The target was CsiD, a protein from Gammaproteobacteria, and the sequence used may represent one domain of it. The site considered here is made of helices and loops, and it combines acidic and polar side chains with a patch of hydrophobic ones.

Target sequence: MNSDNSDSYLRQPHRVMELHNDGTYVEEDTDFNLMLKIDEQNMEGGNSLLLHLDDWEDLEKFSTHPLAFRDIRWAVPPSKNISKETYHPVFDTDVNGDLITSYIDQFAQPANFEEGVWLSELGESFESSKGIQSIRVPVGSFLLINNHMWLHGRDKFTPHEGLRRELMRQRGYFTHKKTLRKPRQ

Starting binder, a nanobody (VHH): QVQLVESGGGSVQPGGSLRLSCVVSGYGYSIPSMGWFRQVPGKGLEWVSGIETSDGSTYYADSVKGRFTISQDNAKNTVYLQMNSLKPEDTAMYYCAALTRDLDTGRHRLYWGKGTQVTVSS

The two are predicted to dock like this:
């Protein structure tokens, strides 16, 4: 049954944060993601999850699908304080011709059943890949990720009163080169 | 948990009509987008029709356009497939499917009913 809080699925911090790329709905490209672990106490679970496209078993299957390079609508719910929609494919190529992705299921808005089926299968394939790496980042350490060729997420964790976890995140692009992806509309 | 229950299948002569129903329950985030697939034994699933719950848009495979009509009754959480001018090649197991966000992960996921048989023969 629907509730007045239609985006409540976005407010479940202890659940797995499934694999995605950052920046699918902003005007600037996100070439890298930097995550610094500032504090972590009494943490059970919550490892960083990483998947490089070259380690994903089903890359060819999905990147050659008719929908791979067709625009998908990506919309942020109004409660996220960003009232935008963007249209771009899941797959693209960088300036060197290498495959890249821009994908986050949380904001995907399939236009029809065909797109929805494909997105559902895509997400299942990412999340079941044996190429996923699980990494615990020590306090005071950071991860620097190529946001175009790596999907990232976070494993589930057990919420309790003594749990402390603090990350600093930075996103950006390389200003001395053209963007790796065409500007979004 | 999302559950789908199809009904309305049966046997009919060519040129006849049937109306399939699919009742959906157990979704938590939004009313599912709904669709119908069919499968002839020994062949893959074939998409038949879909309806987008947000704006009521309907979509059809070319093989059924003009003969089949998908509709919904949101108050009853039910999707219908009106099948007219049935042909022997429409004989198949018909499955209702729901596209909605999973309660545990929030990811778009496709849920299936158990199917209802449609047989068109003289």
């Amino acid at each position: 049954m629907n509730s007045d809080n239609s985006d409540s699925y976005l407010r479940q911090p202890h659940r797995v944060m499934e694999l995605h790329n950052d920046g699918t709905y902003v005007e600037e490209d996100t070439d890298f993601n930097l995550m610094l672990k500032i504090d972590e106490q009494n943490m059970e679970g919550g490892n960083s999850l990483l998947l490089h496209l070259d380690d994903w078993e089903d890359l060819e299957k999905f990147s050659t699908h008719p929908l791979a390079f067709r625009d998908i609508r990506w919309a942020v719910p109004p409660s996220k304080n960003i009232s935008k929609e963007t249209y771009h494919p899941v797959f693209d190529t960088d300036v060197n011709g290498d495959l890249i992705t821009s994908y986050i299921d949380q904001f995907a808005q399939p236009a029809n059943f065909e797109e929805g089926v494909w997105l559902s299968e895509l997400g299942e394939s990412f999340e079941s890949s044996k190429g996923i790496q699980s990494i615990r980042v020590p306090v005071g350490s950071f991860l620097l990720i190529n946001n175009h060729m790596w999907l990232h997420g976070r494993d589930k964790f057990t919420p309790h009163e003594g749990l402390r976890r603090e990350l600093m995140r930075q996103r950006g692009y390389f200003t001395h080169k053209k963007t790796l992806r065409k500007p979004r509309q | 948990q999302v559950q789908l229950v199809e009904s309305g299948g049966g046997s009919v002569q060519p040129g006849g009509s049937l109306r399939l129903s699919c009742v959906v329950s157990g979704y938590g985030y939004s009313i599912p987008s709904m669709g119908w697939f069919r499968q002839v034994p020994g062949k893959g699933l074939e998409w038949v029709s879909g309806i987008e719950t947000s704006d009521g848009s309907t979509y059809y495979a070319d093989s059924v356009k003009g003969r089949f009509t998908i509709s919904q009754d949101n108050a009853k959480n039910t999707v219908y497939l009106q099948m007219n001018s049935l042909k022997p090649e429409d004989t198949a197991m018909y499955y209702c499917a729901a596209l909605t966000r999973d309660l545990d992960t929030g990811r778009h996921r496709l849920y299936w009913g158990k199917g209802t048989q449609v047989t068109v023969s003289s």

Residues are numbered sequentially along each chain rather than by an antibody scheme. All structures and effects below came from a structural model, and remain plausible predictions that no experiment has checked. The starting nanobody could not be placed reliably on the target. Each candidate was made from, and compared with, the best design up to that point, called the working design.

## Candidate 1: H108I

The change H108I, in the binder's third complementarity-determining region (CDR3), was predicted to strengthen binding greatly. The nanobody now took a defined position, with its Ile108 against target Pro110, Leu119 and Ser120 and with backbone hydrogen bonds to target Asp105 and Ser120. A hydrophobic side chain probably suited the proline and leucine better than the polar histidine ring had. This became the working design.

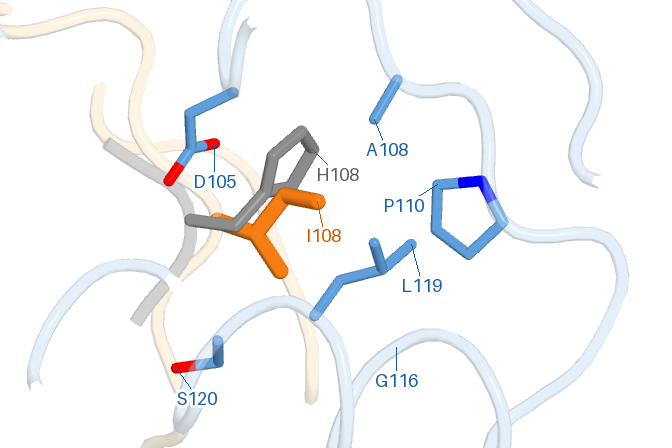
H108I is shown with target Asp105, Pro110, Leu119 and Ser120, with the old side chain in gray, the new one in orange and target residues in blue. The close-ups each come from a single predicted structure, whose polar contacts are dashed; the text follows the consensus of the predictions, so the two can differ.

## Candidate 2: S33L/L99V

Together, S33L in CDR1 and L99V in CDR3 were predicted to strengthen binding. Binder Ser33 had touched only target Phe113, whereas leucine also reached Pro110 and Asn112. The smaller binder Val99 gave up target Pro110 but stayed against Phe113 and Gly116. Binder Leu110 also exchanged its contact with target Phe113 for a backbone hydrogen bond to Ser120. The pair may have covered the hydrophobic patch more snugly, although neither change could be credited alone. Both were carried forward.

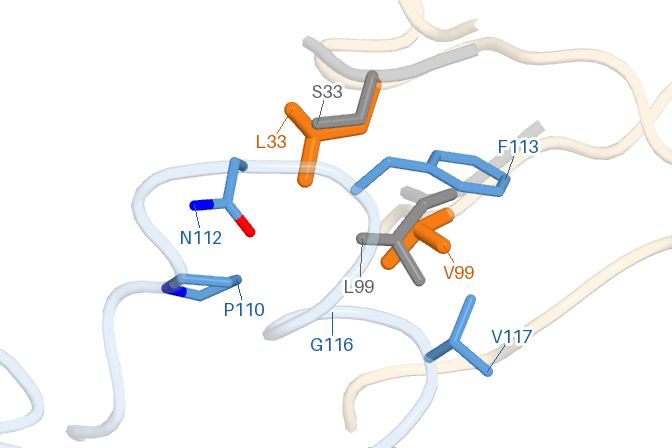
S33L/L99V is shown with target Pro110, Asn112, Phe113, Gly116 and Val117.

## Candidate 3: R107K/L110M

The CDR3 pair R107K/L110M was predicted to weaken binding sharply. Like the arginine before it, binder Lys107 lay against target Glu18 and Asp105 and formed a salt bridge with Glu124. Binder Met110 kept target Val117 and added Phe113, but lost the backbone hydrogen bond to Ser120. Binder Thr105 lost its packing against target Arg15 and its backbone hydrogen bond to Gln106, while binder Asp104 gained a backbone bond to target Arg15. These modest exchanges did not clearly explain so large a loss, and neither change was kept.

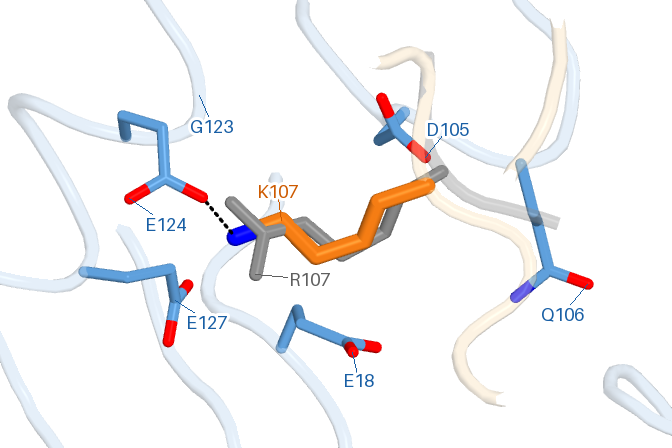
R107K is shown with target Glu18, Asp105, Glu124 and Glu127.

## Candidate 4: I108P

With I108P, predicted binding weakened greatly, and the nanobody no longer had a dependable position. Binder Ile108 had supplied both hydrophobic packing and backbone hydrogen bonds to target Asp105 and Ser120. Proline lacks an amide hydrogen and restricts the backbone, so it probably could not support that arrangement.

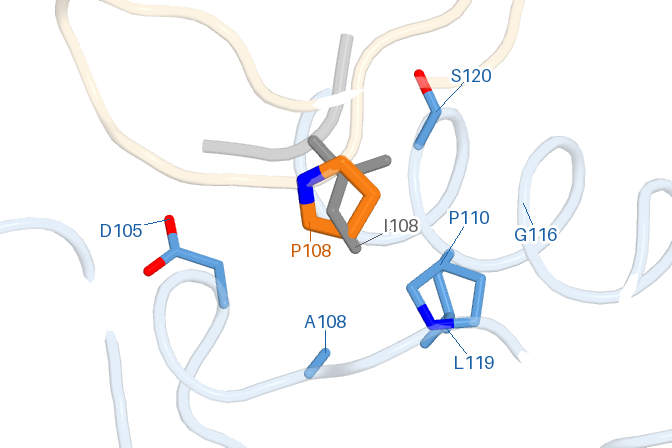
I108P is shown with target Asp105, Pro110, Leu119 and Ser120.

## Candidate 5: R107E

Reversing a charge through R107E was predicted to weaken binding severely. Binder Arg107 had formed a salt bridge with target Glu124, whereas glutamate lost that pairing and brought a negative charge close to target Glu18. The backbone hydrogen bond from binder Thr105 to target Gln106 also disappeared. Repulsion within this acidic region was the likely cause.

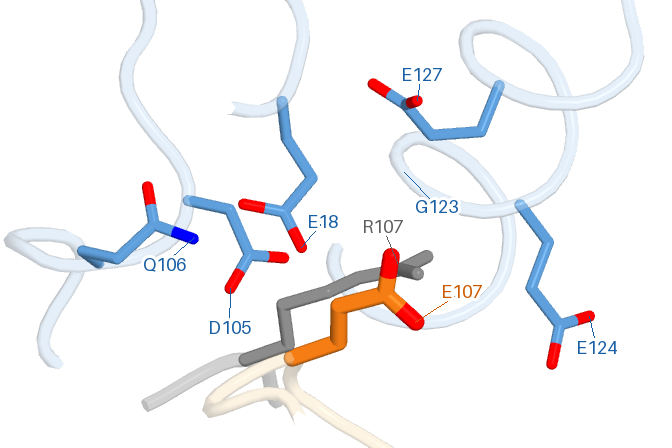
R107E is shown with target Glu18, Asp105, Glu124 and Glu127.

## Candidate 6: G35I

In CDR1, G35I was predicted to weaken binding. Binder Gly35 had only grazed target Phe113, while the isoleucine met target Phe69 in a different binding orientation. A bulky, branched side chain may have left too little room for target Phe113 in the earlier arrangement, and the glycine stayed.

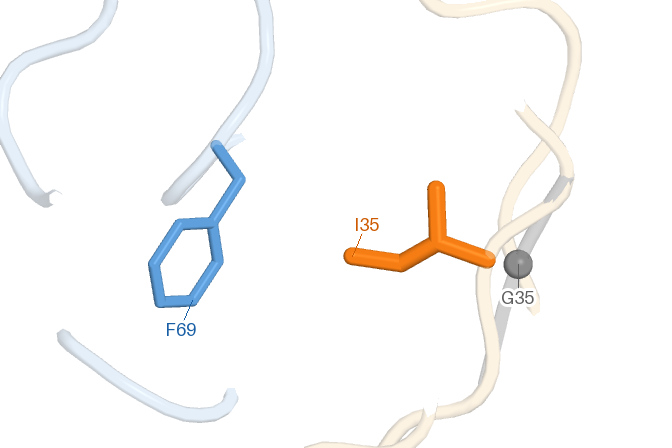
G35I is shown with target Phe69, with the old binder laid onto the new pose.

## Candidate 7: R101L

The CDR3 change R101L was predicted to weaken binding greatly, leaving no reliable placement of the nanobody. Binder Arg101 had donated hydrogen bonds to the backbone of target Asp105 and Ala108, formed a salt bridge with Asp105 and rested against Gln106. A leucine side chain can make none of these polar interactions, which suggested that they helped to anchor the loop.

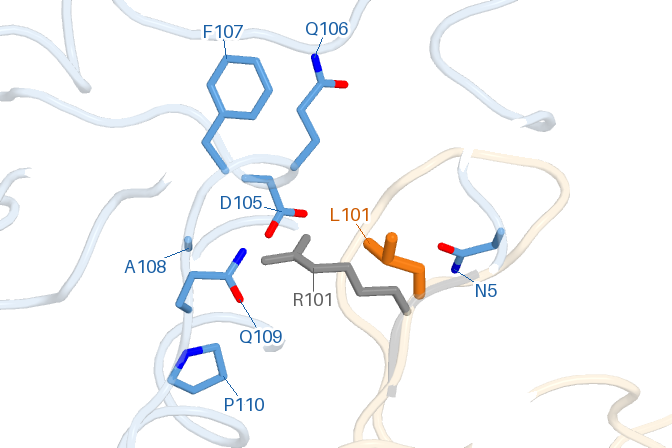
R101L is shown with target Asp105, Gln106, Ala108 and their neighbours.

## Candidate 8: R101K

R101K, at the same position, was predicted to weaken binding, though less than leucine had. Binder Lys101 formed hydrogen bonds to the backbone of target Asp105, Gln106 and Ala108, and binder Ile108 gained contact with target Ala108. The salt bridge and the packing against target Gln106 were lost. A positively charged donor thus seemed enough to preserve the pose, but arginine's broad guanidinium group may have fitted the backbone carbonyls better. Arginine was retained.

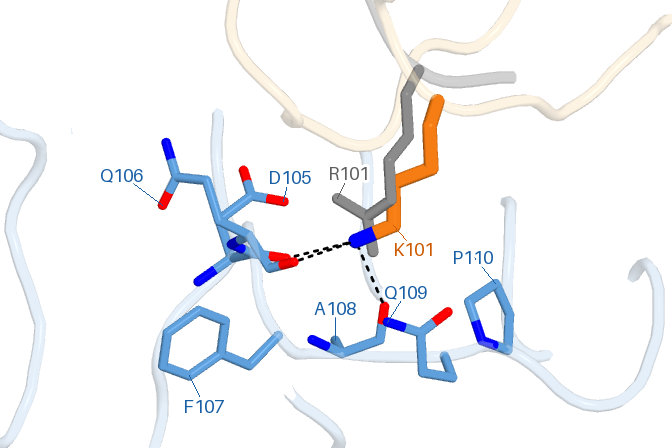
R101K is shown with the target segment from Asp105 to Pro110.

## Candidate 9: G106V

Adding a side chain in CDR3 through G106V was predicted to weaken binding. Binder Gly106 had lightly touched target Asp105 and Gln106, and valine made similarly faint contact with target Leu10 and Asp105. The losses lay elsewhere: binder Thr105 parted from target Arg15 and Gln106, and binder Tyr59 from target Asn112. Glycine probably allowed a loop shape that valine could not easily adopt.

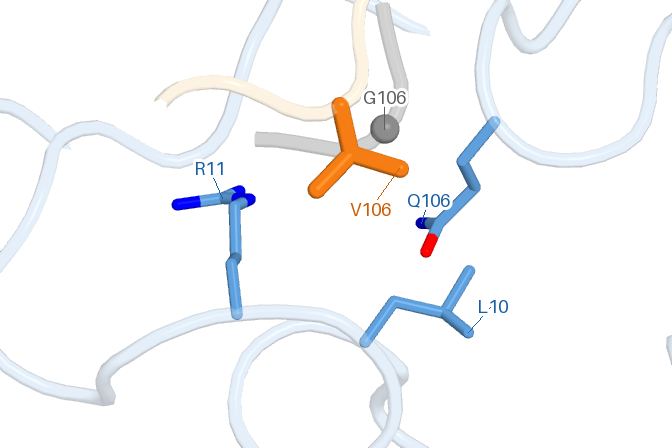
G106V is shown with target Leu10, Arg11 and Gln106.

## Candidate 10: L33G/R107S

For L33G/R107S, the prediction was much weaker binding. Binder Leu33 had covered target Pro110, Asn112 and Phe113, whereas glycine only brushed Phe113. Binder Ser107 scarcely reached target Glu18 and Asp105 and made no salt bridge with Glu124. The nanobody shifted, bringing its Pro32 onto target Pro110 and Asn112 and its Ile108 onto target Gly116, while its Trp47, Tyr59 and Thr105 lost packing. Shortening both side chains probably removed support from two parts of the interface at once.

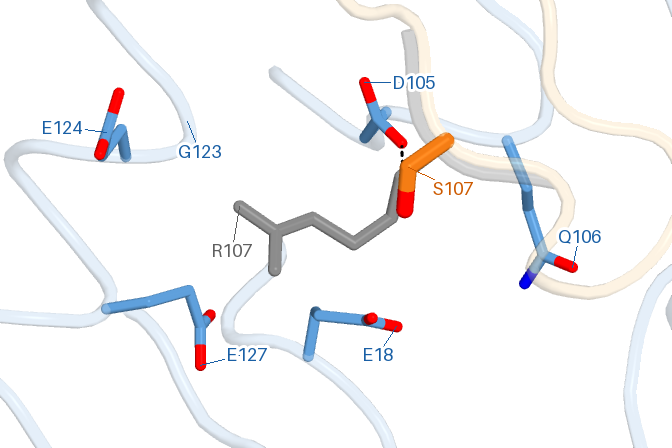
R107S is shown with target Glu18, Asp105, Glu124 and Glu127.

## Candidate 11: R107Y/I108V

Combined as R107Y/I108V, two adjacent changes were predicted to weaken binding greatly, and no trustworthy pose emerged. Tyrosine removed the charge that had paired with target Glu124, and valine shortened the side chain that had lain against target Pro110 and Leu119. Either or both could have been responsible.

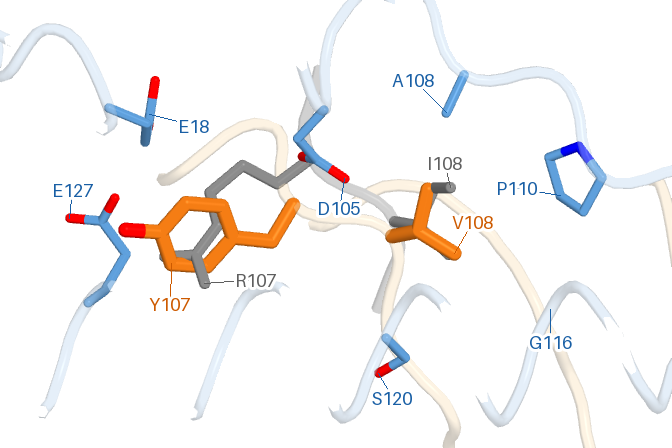
R107Y/I108V is shown with target Glu18, Asp105, Pro110 and Ser120.

## Candidate 12: I108L

I108L left predicted binding essentially unchanged. Binder Leu108 kept the backbone hydrogen bonds to target Asp105 and Ser120 and the packing against Pro110 and Leu119, though not against Ser120. Binder Thr105 lost its contacts with target Arg15 and Gln106, and binder Leu110 its bond to target Ser120, at little apparent cost. An aliphatic side chain of equal size seemed to serve as well, but isoleucine stayed in the working design.

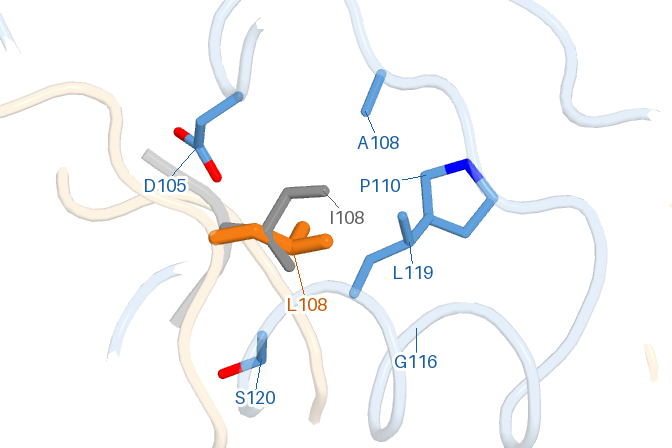
I108L is shown with target Asp105, Pro110, Leu119 and Ser120.

## Candidate 13: R107S

On its own, R107S was predicted to weaken binding. Serine formed a hydrogen bond with target Glu18 but gave up arginine's packing and its salt bridge with Glu124. Binder Thr105 again left target Arg15 and Gln106, while binder Tyr29 gained contact with target Ser3. The loss was smaller than with L33G/R107S, suggesting that removal of binder Leu33 had added to the damage there.

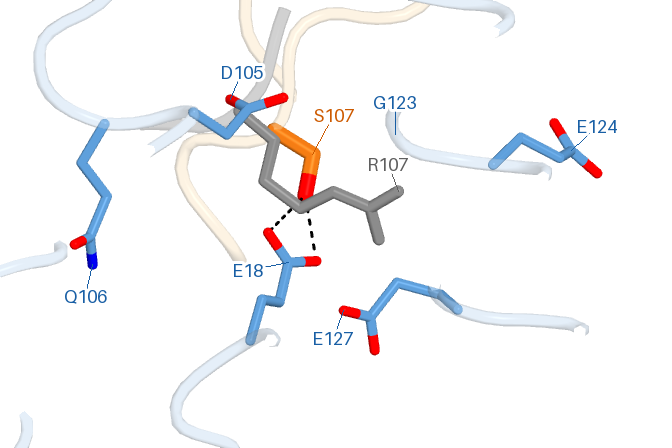
R107S is shown with target Glu18, Asp105, Gln106 and Glu124.

## Candidate 14: R107N/I108L

The pair R107N/I108L made no appreciable difference to predicted binding. Binder Asn107 lacked the salt bridge to target Glu124, but it both packed against and hydrogen-bonded to Glu18. Binder Leu108 lay against target Pro110, Leu119 and Ser120, keeping a backbone bond only to Asp105. Binder Asp104 gained a backbone bond to target Arg15 as binder Thr105 lost its contacts, and binder Leu110 traded its bond to target Ser120 for packing against Glu121. A positive charge at binder position 107 therefore appeared dispensable, at least alongside Leu108, perhaps because the new contacts compensated. The pair was not adopted.

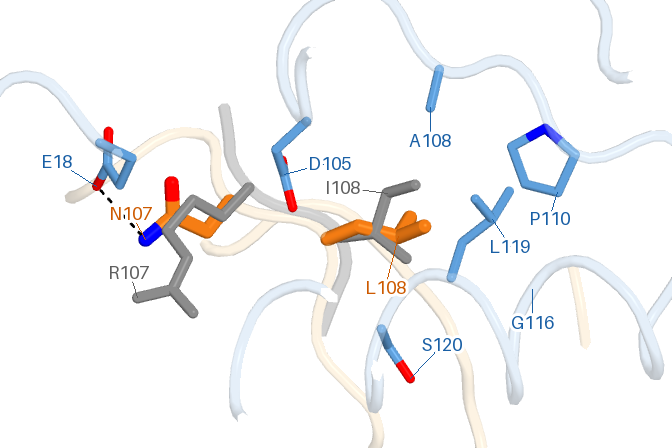
R107N/I108L is shown with target Glu18, Asp105, Pro110, Leu119 and Ser120.

## Candidate 15: I108T

I108T was predicted to weaken binding drastically, and the nanobody could no longer be positioned with confidence. Threonine is branched like isoleucine but is smaller and carries a hydroxyl group. Taken with the histidine and leucine results, this suggested that the surface around target Pro110 and Leu119 favored a sizeable aliphatic partner.

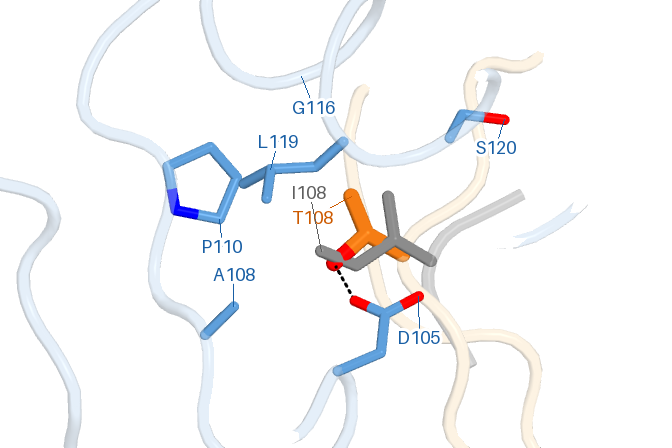
I108T is shown with target Asp105, Pro110, Leu119 and Ser120.

## Candidate 16: L110S

Further along CDR3, L110S was predicted to strengthen binding greatly. Binder Leu110 had rested on target Val117 and made a backbone hydrogen bond to Ser120, whereas serine bonded to Ser120 through its side chain. Binder Trp112 now reached target Val117, and binder Ile108 gained target Ala108, although binder Arg101 lost its salt bridge with target Asp105 and its packing against Gln106. The small polar residue may have let its neighbours settle closer while supplying a hydrogen bond of its own. The change joined the working design.

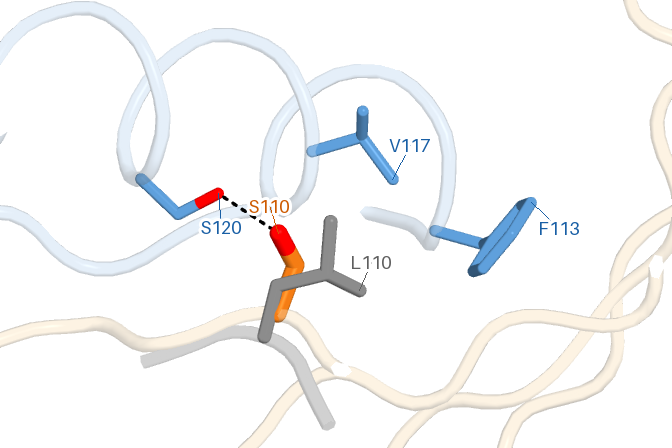
L110S is shown with target Phe113, Val117 and Ser120.

## Candidate 17: V99L

Restoring the original residue through V99L was predicted to weaken binding. Binder Val99 had touched target Phe113, Gly116 and Val117, and leucine lost Val117. Binder Ile108 and Ser110 gained backbone hydrogen bonds to target Ser120, but binder Leu33 lost target Pro110 and Asn112, and binder Ile108 lost target Ala108. The longer side chain probably crowded its neighbours off the patch, and valine was kept.

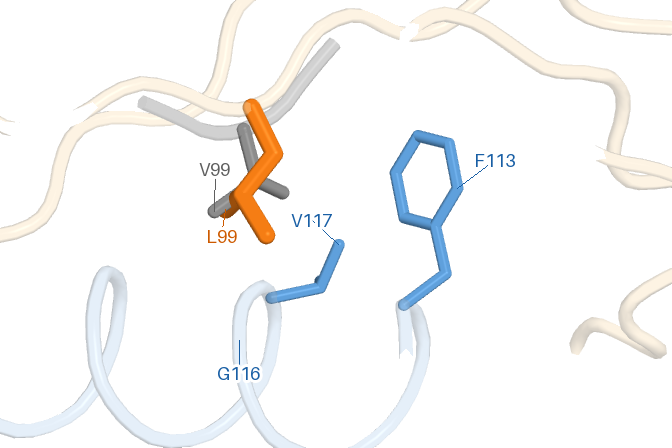
V99L is shown with target Phe113, Gly116 and Val117.

## The resulting design and the target's preferences

The best design overall was candidate 16, which carried S33L/L99V/H108I/L110S. It had a confidently modelled interface and was predicted to bind far more strongly than the starting nanobody.

Final sequence: QVQLVESGGGSVQPGGSLRLSCVVSGYGYSIPLMGWFRQVPGKGLEWVSGIETSDGSTYYADSVKGRFTISQDNAKNTVYLQMNSLKPEDTAMYYCAAVTRDLDTGRIRSYWGKGTQVTVSS

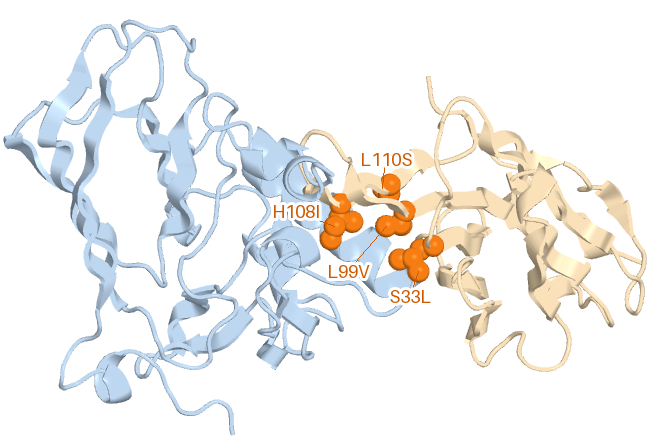
The whole final complex is shown with the target in pale blue, the binder in pale orange and the side chains that differ from the start as orange spheres.

The predictions favored a binder that covered the target's hydrophobic patch with side chains of well-matched size. Isoleucine or leucine at binder position 108 suited target Pro110 and Leu119, with a backbone free to hydrogen-bond to target Asp105. Binder Leu33 and Val99 surrounded target Phe113 together with binder Phe37, Trp47 and Ala97, while binder Tyr59 met target Asn112 and binder Trp112 met target Val117. At binder position 110, a small serine bonded to target Ser120 was preferred to leucine.

On the polar side of the site, the predictions favored arginine at binder position 101, where it bonded to the backbone of target Asp105, Gln106 and Ala108. Arginine also suited binder position 107, ending in salt bridges with target Asp105 and Glu124, although asparagine was tolerated alongside binder Leu108. The binder residues to avoid were glutamate or serine at 107, leucine or lysine at 101, histidine, threonine or proline at 108, leucine at 99, and branched side chains in place of the glycines at 35 and 106.